Nanobody variants against an AraC/XylS-type helix-turn-helix protein

The target was an HTH araC/xylS-type domain-containing protein from an unclassified Chitinophaga, possibly a single domain of it: MKKNNNKNSSITLNTSLQAWKKIEEIKELIDEQHKHNNYHLTIRELSLKFFMSKSLITKTFRLRYHTSVHQYIIQQKMEYAKILLLNNREQSITKIAEKLGYSLSSNFTRDFKKHTGNLPLQFSKRAFLSNTSDY

The starting binder was a 115-residue nanobody: QVQLQESGGGLVQAGGSLRLSCAVSGITVSTYDMYWYRQAPGKQRELVAIILSGGLTKYADSAKGRFTISRDNTKNTVYLQMDNLKPEDTAVYYCNAERGSNRYWGQGTQVTVSS

In silico complex, binder last:
């Protein structure tokens, strides 16, 4: 029992450390979505790429980062959306949404307002201040 | 009570450098999008640099390659390093913090670049 428990604990610990390292790599991939134009990350794709079950990814990511993979993907997209809006004041919201993997610009607008507290156009106008009062 | 206080402005010769500081109290700078703006006499205020809460930065074309925005979260302070200054950089520089509907402005610091 002790010997068997020790080996099972060692195997479980090594598996947990491997999962922990893989989840760190998953976070880095999500953080770098914009560098690789990879805005269609799903937990299914992460499961296949990293040889981890969906449940193990979900559990390990929440344990380590205190948020869901899905929410984290959206949050990183919205931070980069701020940069896209600041690069071109008159850029089409529809084109930005499409670049970020949204089939509907209304879904992008909802997620952006949830993340930032502002609609995309409001955010862009306030950032450029020199041209108008925002409200 | 939120306060943004700019410092580090002054008179400098063309080609010189200045480092502006924006010391912040009442909010945590790392949770805000932080901006530097400037306004020359008779001109509209213009954006100079941004550091987003997530750490990404963006610069106006006039500032690229010469100015660097940064923050020190332990000092709750945002910086603007300005190198290779030109007379056209002469302006009052303002620090701004934004998150959602919350917007806060400093009083500004004068930068004057002589030829």
């Amino acid at each position: 029992m002790k010997k068997n428990n020790n080996k099972n604990s060692s195997i479980t610990l090594n598996t947990s450390l491997q999962a922990w390292k893989k989840i760190e790599e998953i976070k880095e991939l999500i953080d770098e979505q914009h560098k690789h134009n990879n805005y269609h990350l799903t937990i299914r794709e992460l499961s296949l790429k990293f040889f981890m079950s969906k449940s193990l990814i979900t559990k390990t990511f929440r344990l380590r980062y205190h948020t869901s993979v899905h929410q984290y993907i959206i949050q990183q997209k919205m931070e980069y959306a701020k940069i896209l809006l600041l690069n071109n004041r008159e850029q089409s919201i529809t084109k930005i949404a499409e670049k970020l993997g949204y089939s509907l610009s209304s879904n992008f607008t909802r997620d952006f307002k949830k993340h930032t507290g502002n609609l995309p156009l409001q955010f862009s106008k306030r950032a450029f201040l020199s041209n108008t009062s925002d409200y | 009570q939120v306060q943004l206080q700019e410092s580090g402005g002054g008179l400098v010769q063309a080609g010189g450098s200045l480092r502006l500081s924006c010391a912040v109290s009442g909010i945590t700078v790392s949770t805000y999008d932080m901006y530097w703006y400037r306004q020359a006499p008779g001109k509209q205020r213009e954006l100079v640099a941004i550091i987003l809460s997530g750490g990404l930065t963006k610069y106006a074309d006039s500032a690229k390659g010469r100015f660097t925005i940064s923050r020190d979260n332990t000092k709750n302070t945002v910086y603007l390093q300005m190198d290779n200054l030109k007379p056209e950089d002469t302006a009052v520089y303002y620090c701004n913090a934004e998150r959602g509907s919350n917007r806060y402005w400093g009083q500004g610091t004068q930068v004057t670049v002589s030829s």

The site comprised a helical stretch of the target from Glu79 to Asn87 and a second patch from about His115 to Ser130. The binder's CDR2 lay along the helix, with Asp33 of CDR1 paired to target Lys82, while CDR3 met target Thr116, Asn118 and Arg126. Numbering is sequential along each chain and follows no antibody scheme. Nothing was measured experimentally; all structures and binding effects were computational predictions. Each trial mutated the best design so far, called the parent.

Trial 1 combined S53H in CDR2 with R103Q in CDR3. Ser53 had only grazed target Glu79 and Lys82, and Arg103 had rested against the like-charged target Arg126. In the prediction, the pair seemed to hurt binding badly, and the parent was kept. No reliable pose emerged. Removing a charge repulsion should be harmless in itself, so crowding by the histidine was a possible cause, but the mutations were not separated.

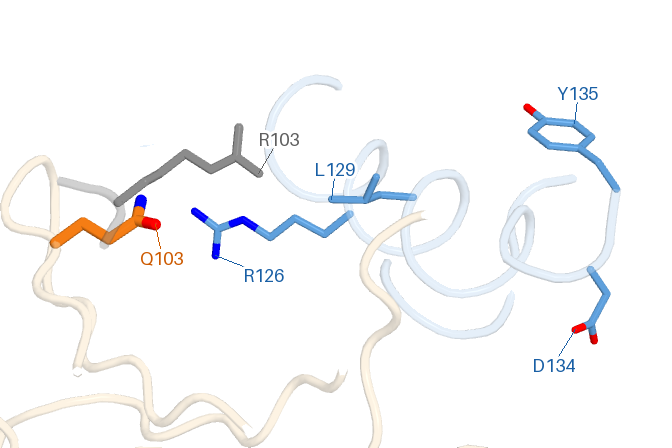
R103Q near target Arg126 and Leu129, with the old side chain in gray, the new one in orange and target residues in blue. Each close-up shows one of several predicted models, with close polar atoms joined by dashes; some don't hold up in repeat predictions, and the text doesn't count them.

Trial 2 made G100L in CDR3, where the glycine backbone had hydrogen-bonded to target Thr116, Asn118 and Arg126. Carrying leucine, the binder formed a stronger predicted interaction and became the parent. Leu100 gave up those bonds and leaned on Thr116, while binder Tyr35 settled against Arg126 and binder Glu98 gained a hydrogen bond to Asn118. The added packing probably outweighed the lost backbone bonds.

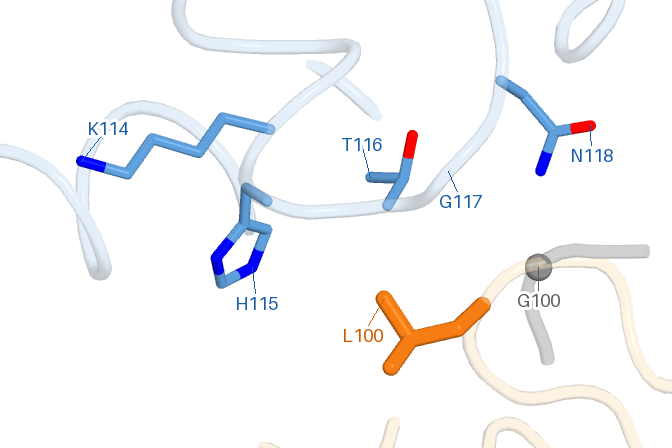
G100L beside the target stretch from Lys114 to Asn118.

Trial 3 tested D33F in CDR1. Asp33 had formed a salt bridge with target Lys82, close to the like charge of target Glu79. Introducing phenylalanine sharply lowered predicted binding, and the parent stayed. The binder could not be placed with confidence, plausibly because a bulky, neutral ring left the lysine without its partner.

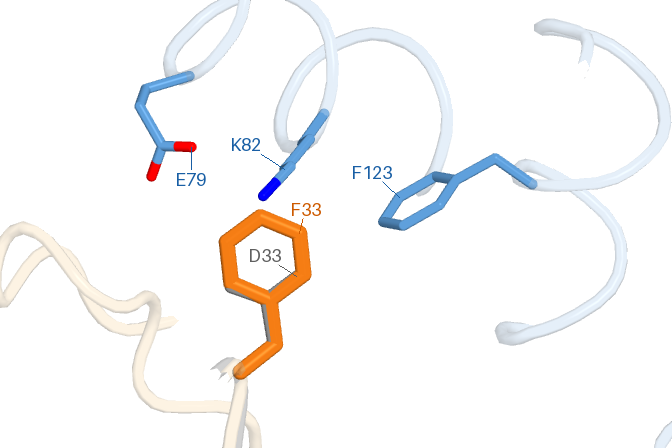
D33F laid onto the parent's pose, near target Glu79, Lys82 and Phe123.

Trial 4 made D33E, lengthening the same partner of target Lys82 by a methylene. Here modelled binding got much worse, and aspartate was retained. Again there was no dependable pose. Negative charge alone was apparently insufficient; the longer side chain may have missed the salt-bridge geometry or come too near target Glu79.

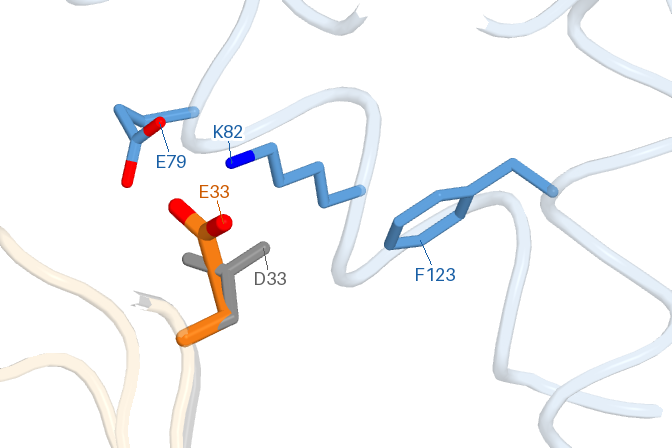
D33E superimposed on the parent's pose, with target Glu79, Lys82 and Phe123.

Trial 5 reversed two CDR3 charges with E98R and R103D. Glu98 had made a salt bridge to target Arg126 and a hydrogen bond to target Asn118, while Arg103 sat near Arg126. The swap appeared to help computed binding, and both mutations were carried forward. The pose shifted, and Asp103 took over the salt bridge. Arg98 lay against Arg126 despite their like charges and hydrogen-bonded to its backbone. Binder Tyr35 moved from Arg126 to target Ala127, which binder Tyr37 also contacted, hydrogen-bonding to its backbone. Relocating the salt bridge may have seated the tyrosines better, though neither mutation could be credited alone.

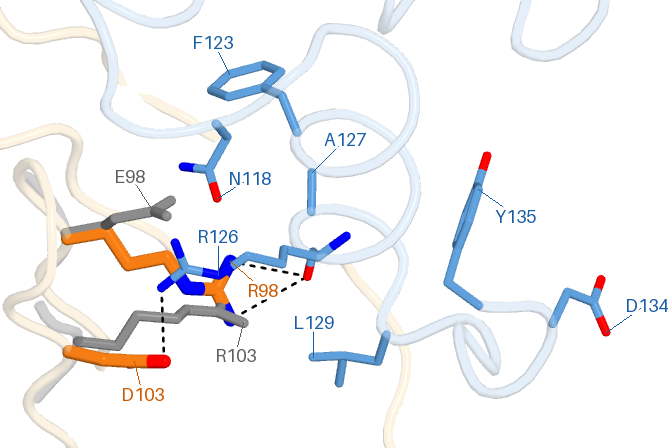
E98R and R103D with target Asn118, Arg126, Ala127 and Leu129.

Trial 6 repeated D33F on this parent, in which Asp33 still paired with target Lys82. The predicted interaction was far weaker than the parent's, and the mutation was dropped. As before, no convincing pose was found, suggesting that the rearranged CDR3 had not relieved the need for aspartate.

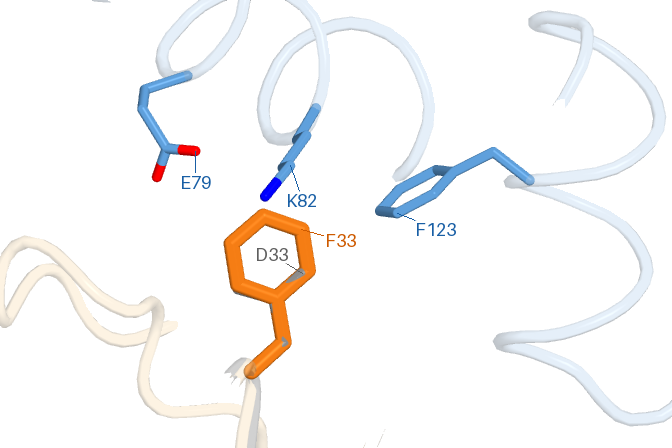
D33F overlaid on the parent's pose beside target Glu79, Lys82 and Phe123.

Trial 7 paired Y35L in CDR1 with L100F in CDR3. Tyr35 had touched target Ala127, and Leu100 target Thr116. Introducing both lowered predicted binding, so the parent stood. Phe100 still reached Thr116, and its backbone bonded to target Arg126, but Leu35 made no lasting contact. Binder Tyr37, Arg45 and Trp105 came away from target Leu129, with Arg45 moving to Ser130. That lost packing was a likely cost, although the blame could not be divided between the mutations.

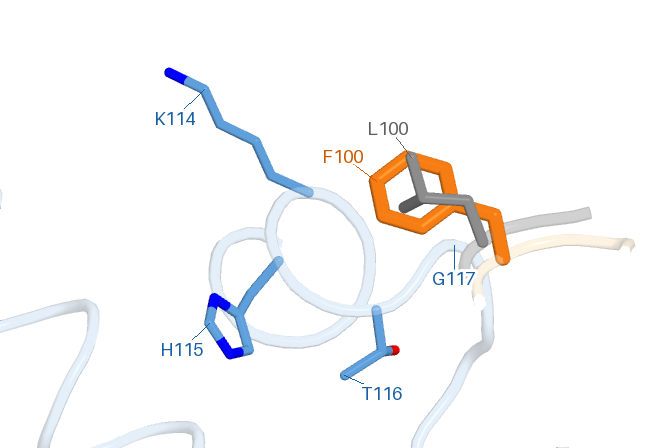
L100F beside target Lys114, His115, Thr116 and Gly117.

Trial 8 made T57I in CDR2, where threonine had just brushed target Ile83. Computed binding stayed about where it was, and the parent was unchanged. Isoleucine made the same marginal contact, so its extra hydrophobic surface presumably had little to bury against.

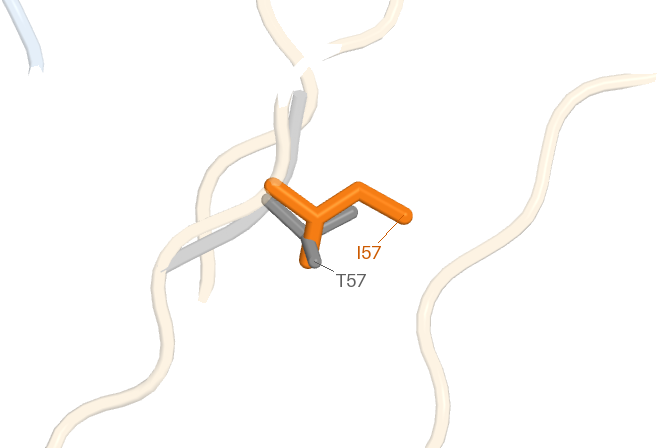
T57I, with no target residue near enough to be drawn.

Trial 9 combined I50R and K58L in CDR2. Both original residues had rested on target Leu86, and Lys58 had also contacted and hydrogen-bonded to target Asn87. The pair seemed to hurt predicted binding severely and was not kept. There was no trustworthy pose to inspect. Forcing a charged arginine against Leu86 was a plausible cause, but K58L may have contributed.

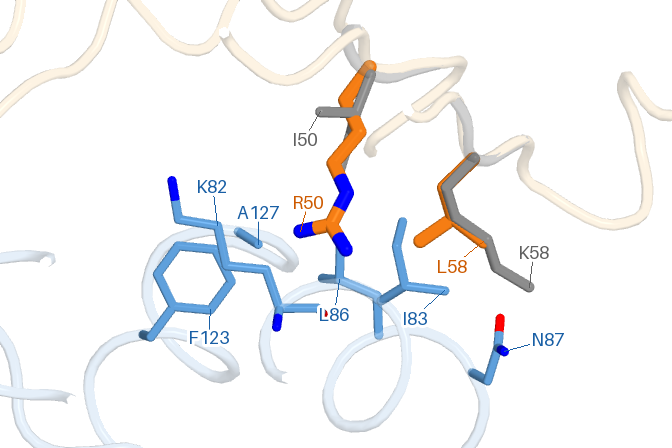
I50R and K58L laid onto the parent's pose, near target Ile83, Leu86 and Asn87.

Trial 10 tested R98Q in CDR3, replacing the arginine that lay along target Arg126 and bonded to its backbone. With glutamine, the modelled interaction was far weaker, and arginine stayed. Gln98 still touched Arg126 but lacked the hydrogen bond, and binder Tyr37 lost its packing against target Ala127. These modest changes did not readily explain so large a drop.

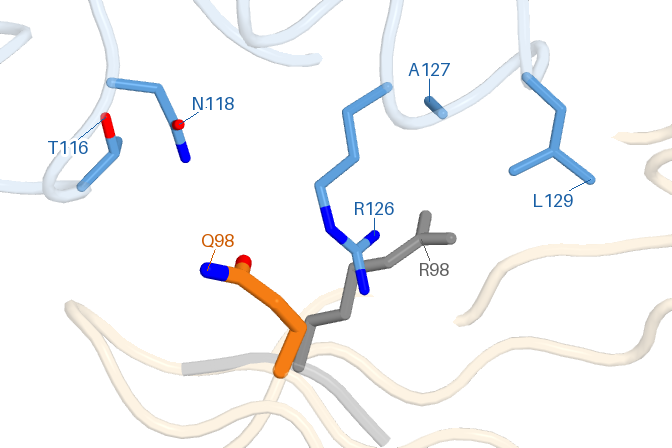
R98Q among target Thr116, Asn118, Arg126 and Ala127.

Trial 11 made R98P at that same contact with target Arg126. Introducing proline greatly lowered predicted binding, and the parent was retained. Pro98 touched Arg126 without a hydrogen bond, and the pose shifted. The binder gained contacts with target Lys82 and Asn118, but its Tyr37 lost packing against target Ala127 and Leu129, and its Arg45 also left Leu129. Proline's constrained backbone may have reshaped CDR3 at the expense of these framework contacts.

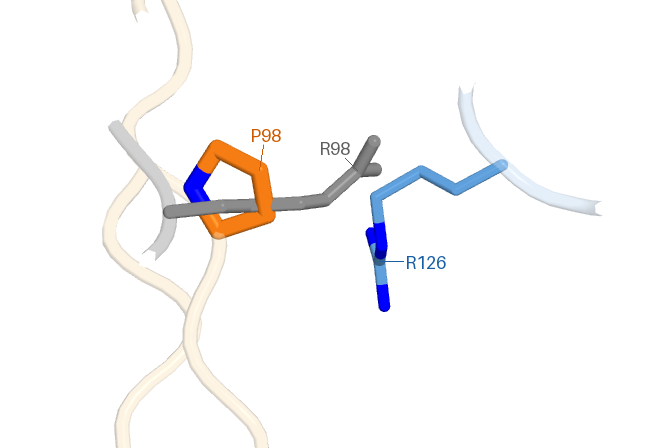
R98P beside target Arg126, with the parent laid onto the new pose.

Trial 12 made K58Y in CDR2. Lys58 had lain across target Leu86 and Asn87, hydrogen-bonding to the latter. With tyrosine, predicted binding got better, and this variant became the parent. Tyr58 lost the hydrogen bond but kept both packing contacts and also reached target Phe128. The ring probably suited this largely hydrophobic spot, where it bridged the two parts of the site.

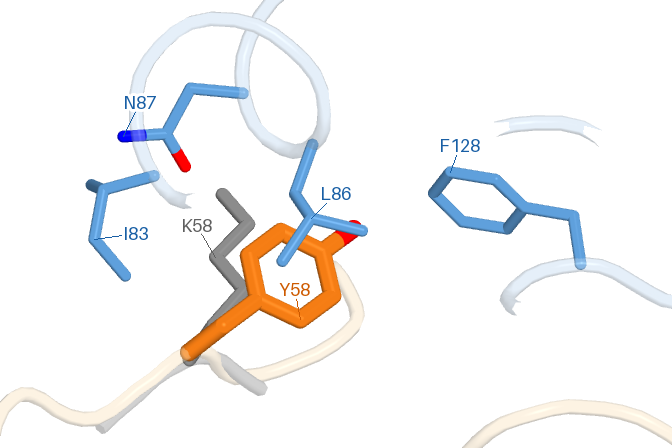
K58Y with target Ile83, Leu86, Asn87 and Phe128.

Trial 13 tested R98H, with Arg98 still lying against target Arg126 and bonded to its backbone. Histidine seemed to hurt computed binding and was not adopted. It kept the packing but lost the bond. As the pose shifted, binder Tyr35 and Tyr37 left target Ala127 and hydrogen-bonded to Arg126 instead, perhaps a poorer seating for the two rings.

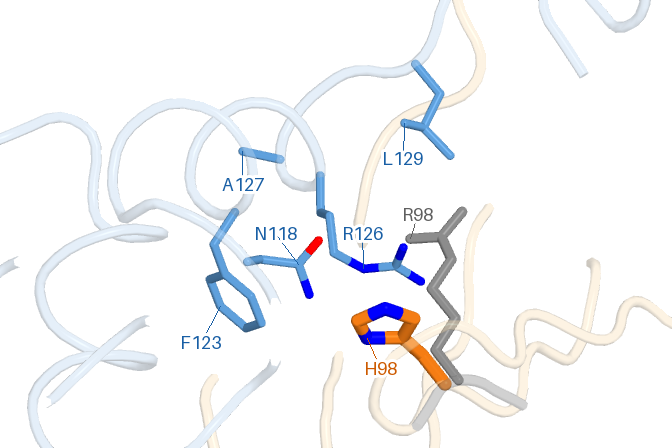
R98H near target Phe123, Arg126, Ala127 and Leu129.

Trial 14 returned to R98Q, altering the same contact with target Arg126, now with Tyr58 in the binder. The predicted interaction roughly matched that of the parent, which was kept. Gln98 again touched Arg126 without bonding to it, and the backbone of binder Leu100 lost a hydrogen bond it had made to Arg126 in this parent. Unlike in trial 10, binder Tyr37 stayed against target Ala127. Tyr58 may have steadied the interface enough to tolerate glutamine.

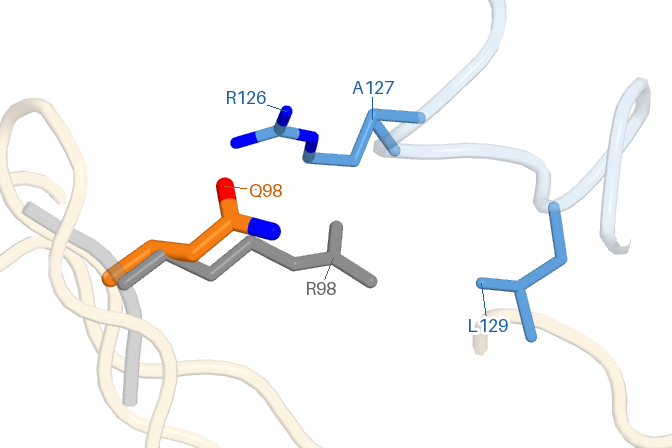
R98Q beside target Arg126, Ala127 and Leu129.

Trial 15 made L52E in CDR2, where leucine had nestled against target Lys82 and Ile83. Introducing glutamate lowered predicted binding steeply, and the parent stood. No pose could be assigned reliably. Although a lysine was nearby, leucine had probably been covering its aliphatic stem together with Ile83, a poor setting for a carboxylate, especially near target Glu79.

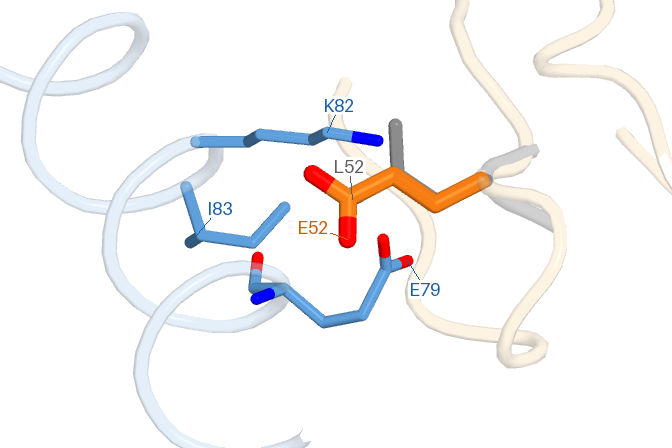
L52E laid onto the parent's pose, with target Glu79, Lys82 and Ile83.

The best design overall came from trial 12 and carried K58Y, E98R, G100L and R103D. It had a confidently modelled interface and was predicted to bind far better than the start: QVQLQESGGGLVQAGGSLRLSCAVSGITVSTYDMYWYRQAPGKQRELVAIILSGGLTYYADSAKGRFTISRDNTKNTVYLQMDNLKPEDTAVYYCNARRLSNDYWGQGTQVTVSS

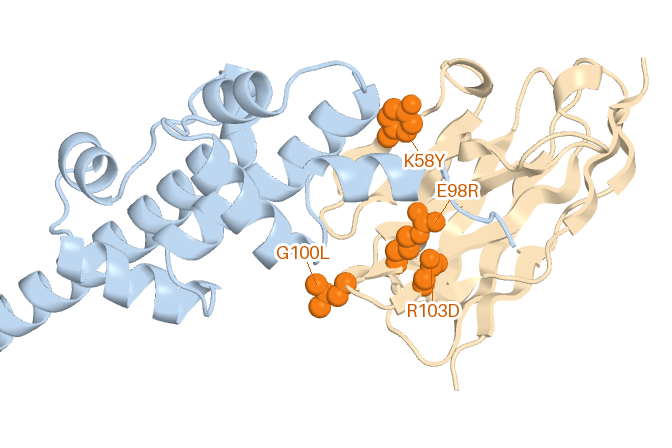
The whole final complex, with the target in pale blue, the binder in pale orange and side chains that differ from the start as orange spheres.

Along the target helix, the predictions favored a short acid at binder position 33 for Lys82, and hydrophobic side chains at 50, 52 and 56 to cover Tyr80, Ile83 and Leu86. Tyrosine at 58 extended that surface to target Phe128, while position 57 seemed to matter little. In CDR3 they favored leucine at 100 against target Thr116, and arginine at 98 with aspartate at 103 around target Arg126, although glutamine at 98 was tolerated alongside Tyr58. The preferred pose kept binder Tyr35, Tyr37, Arg45 and Leu47 against the target stretch from Ala127 to Leu129. The predictions argued against enlarging Asp33, putting charge into the hydrophobic face of CDR2, placing proline or histidine at 98, and drawing the binder's tyrosines away from target Ala127 and Leu129.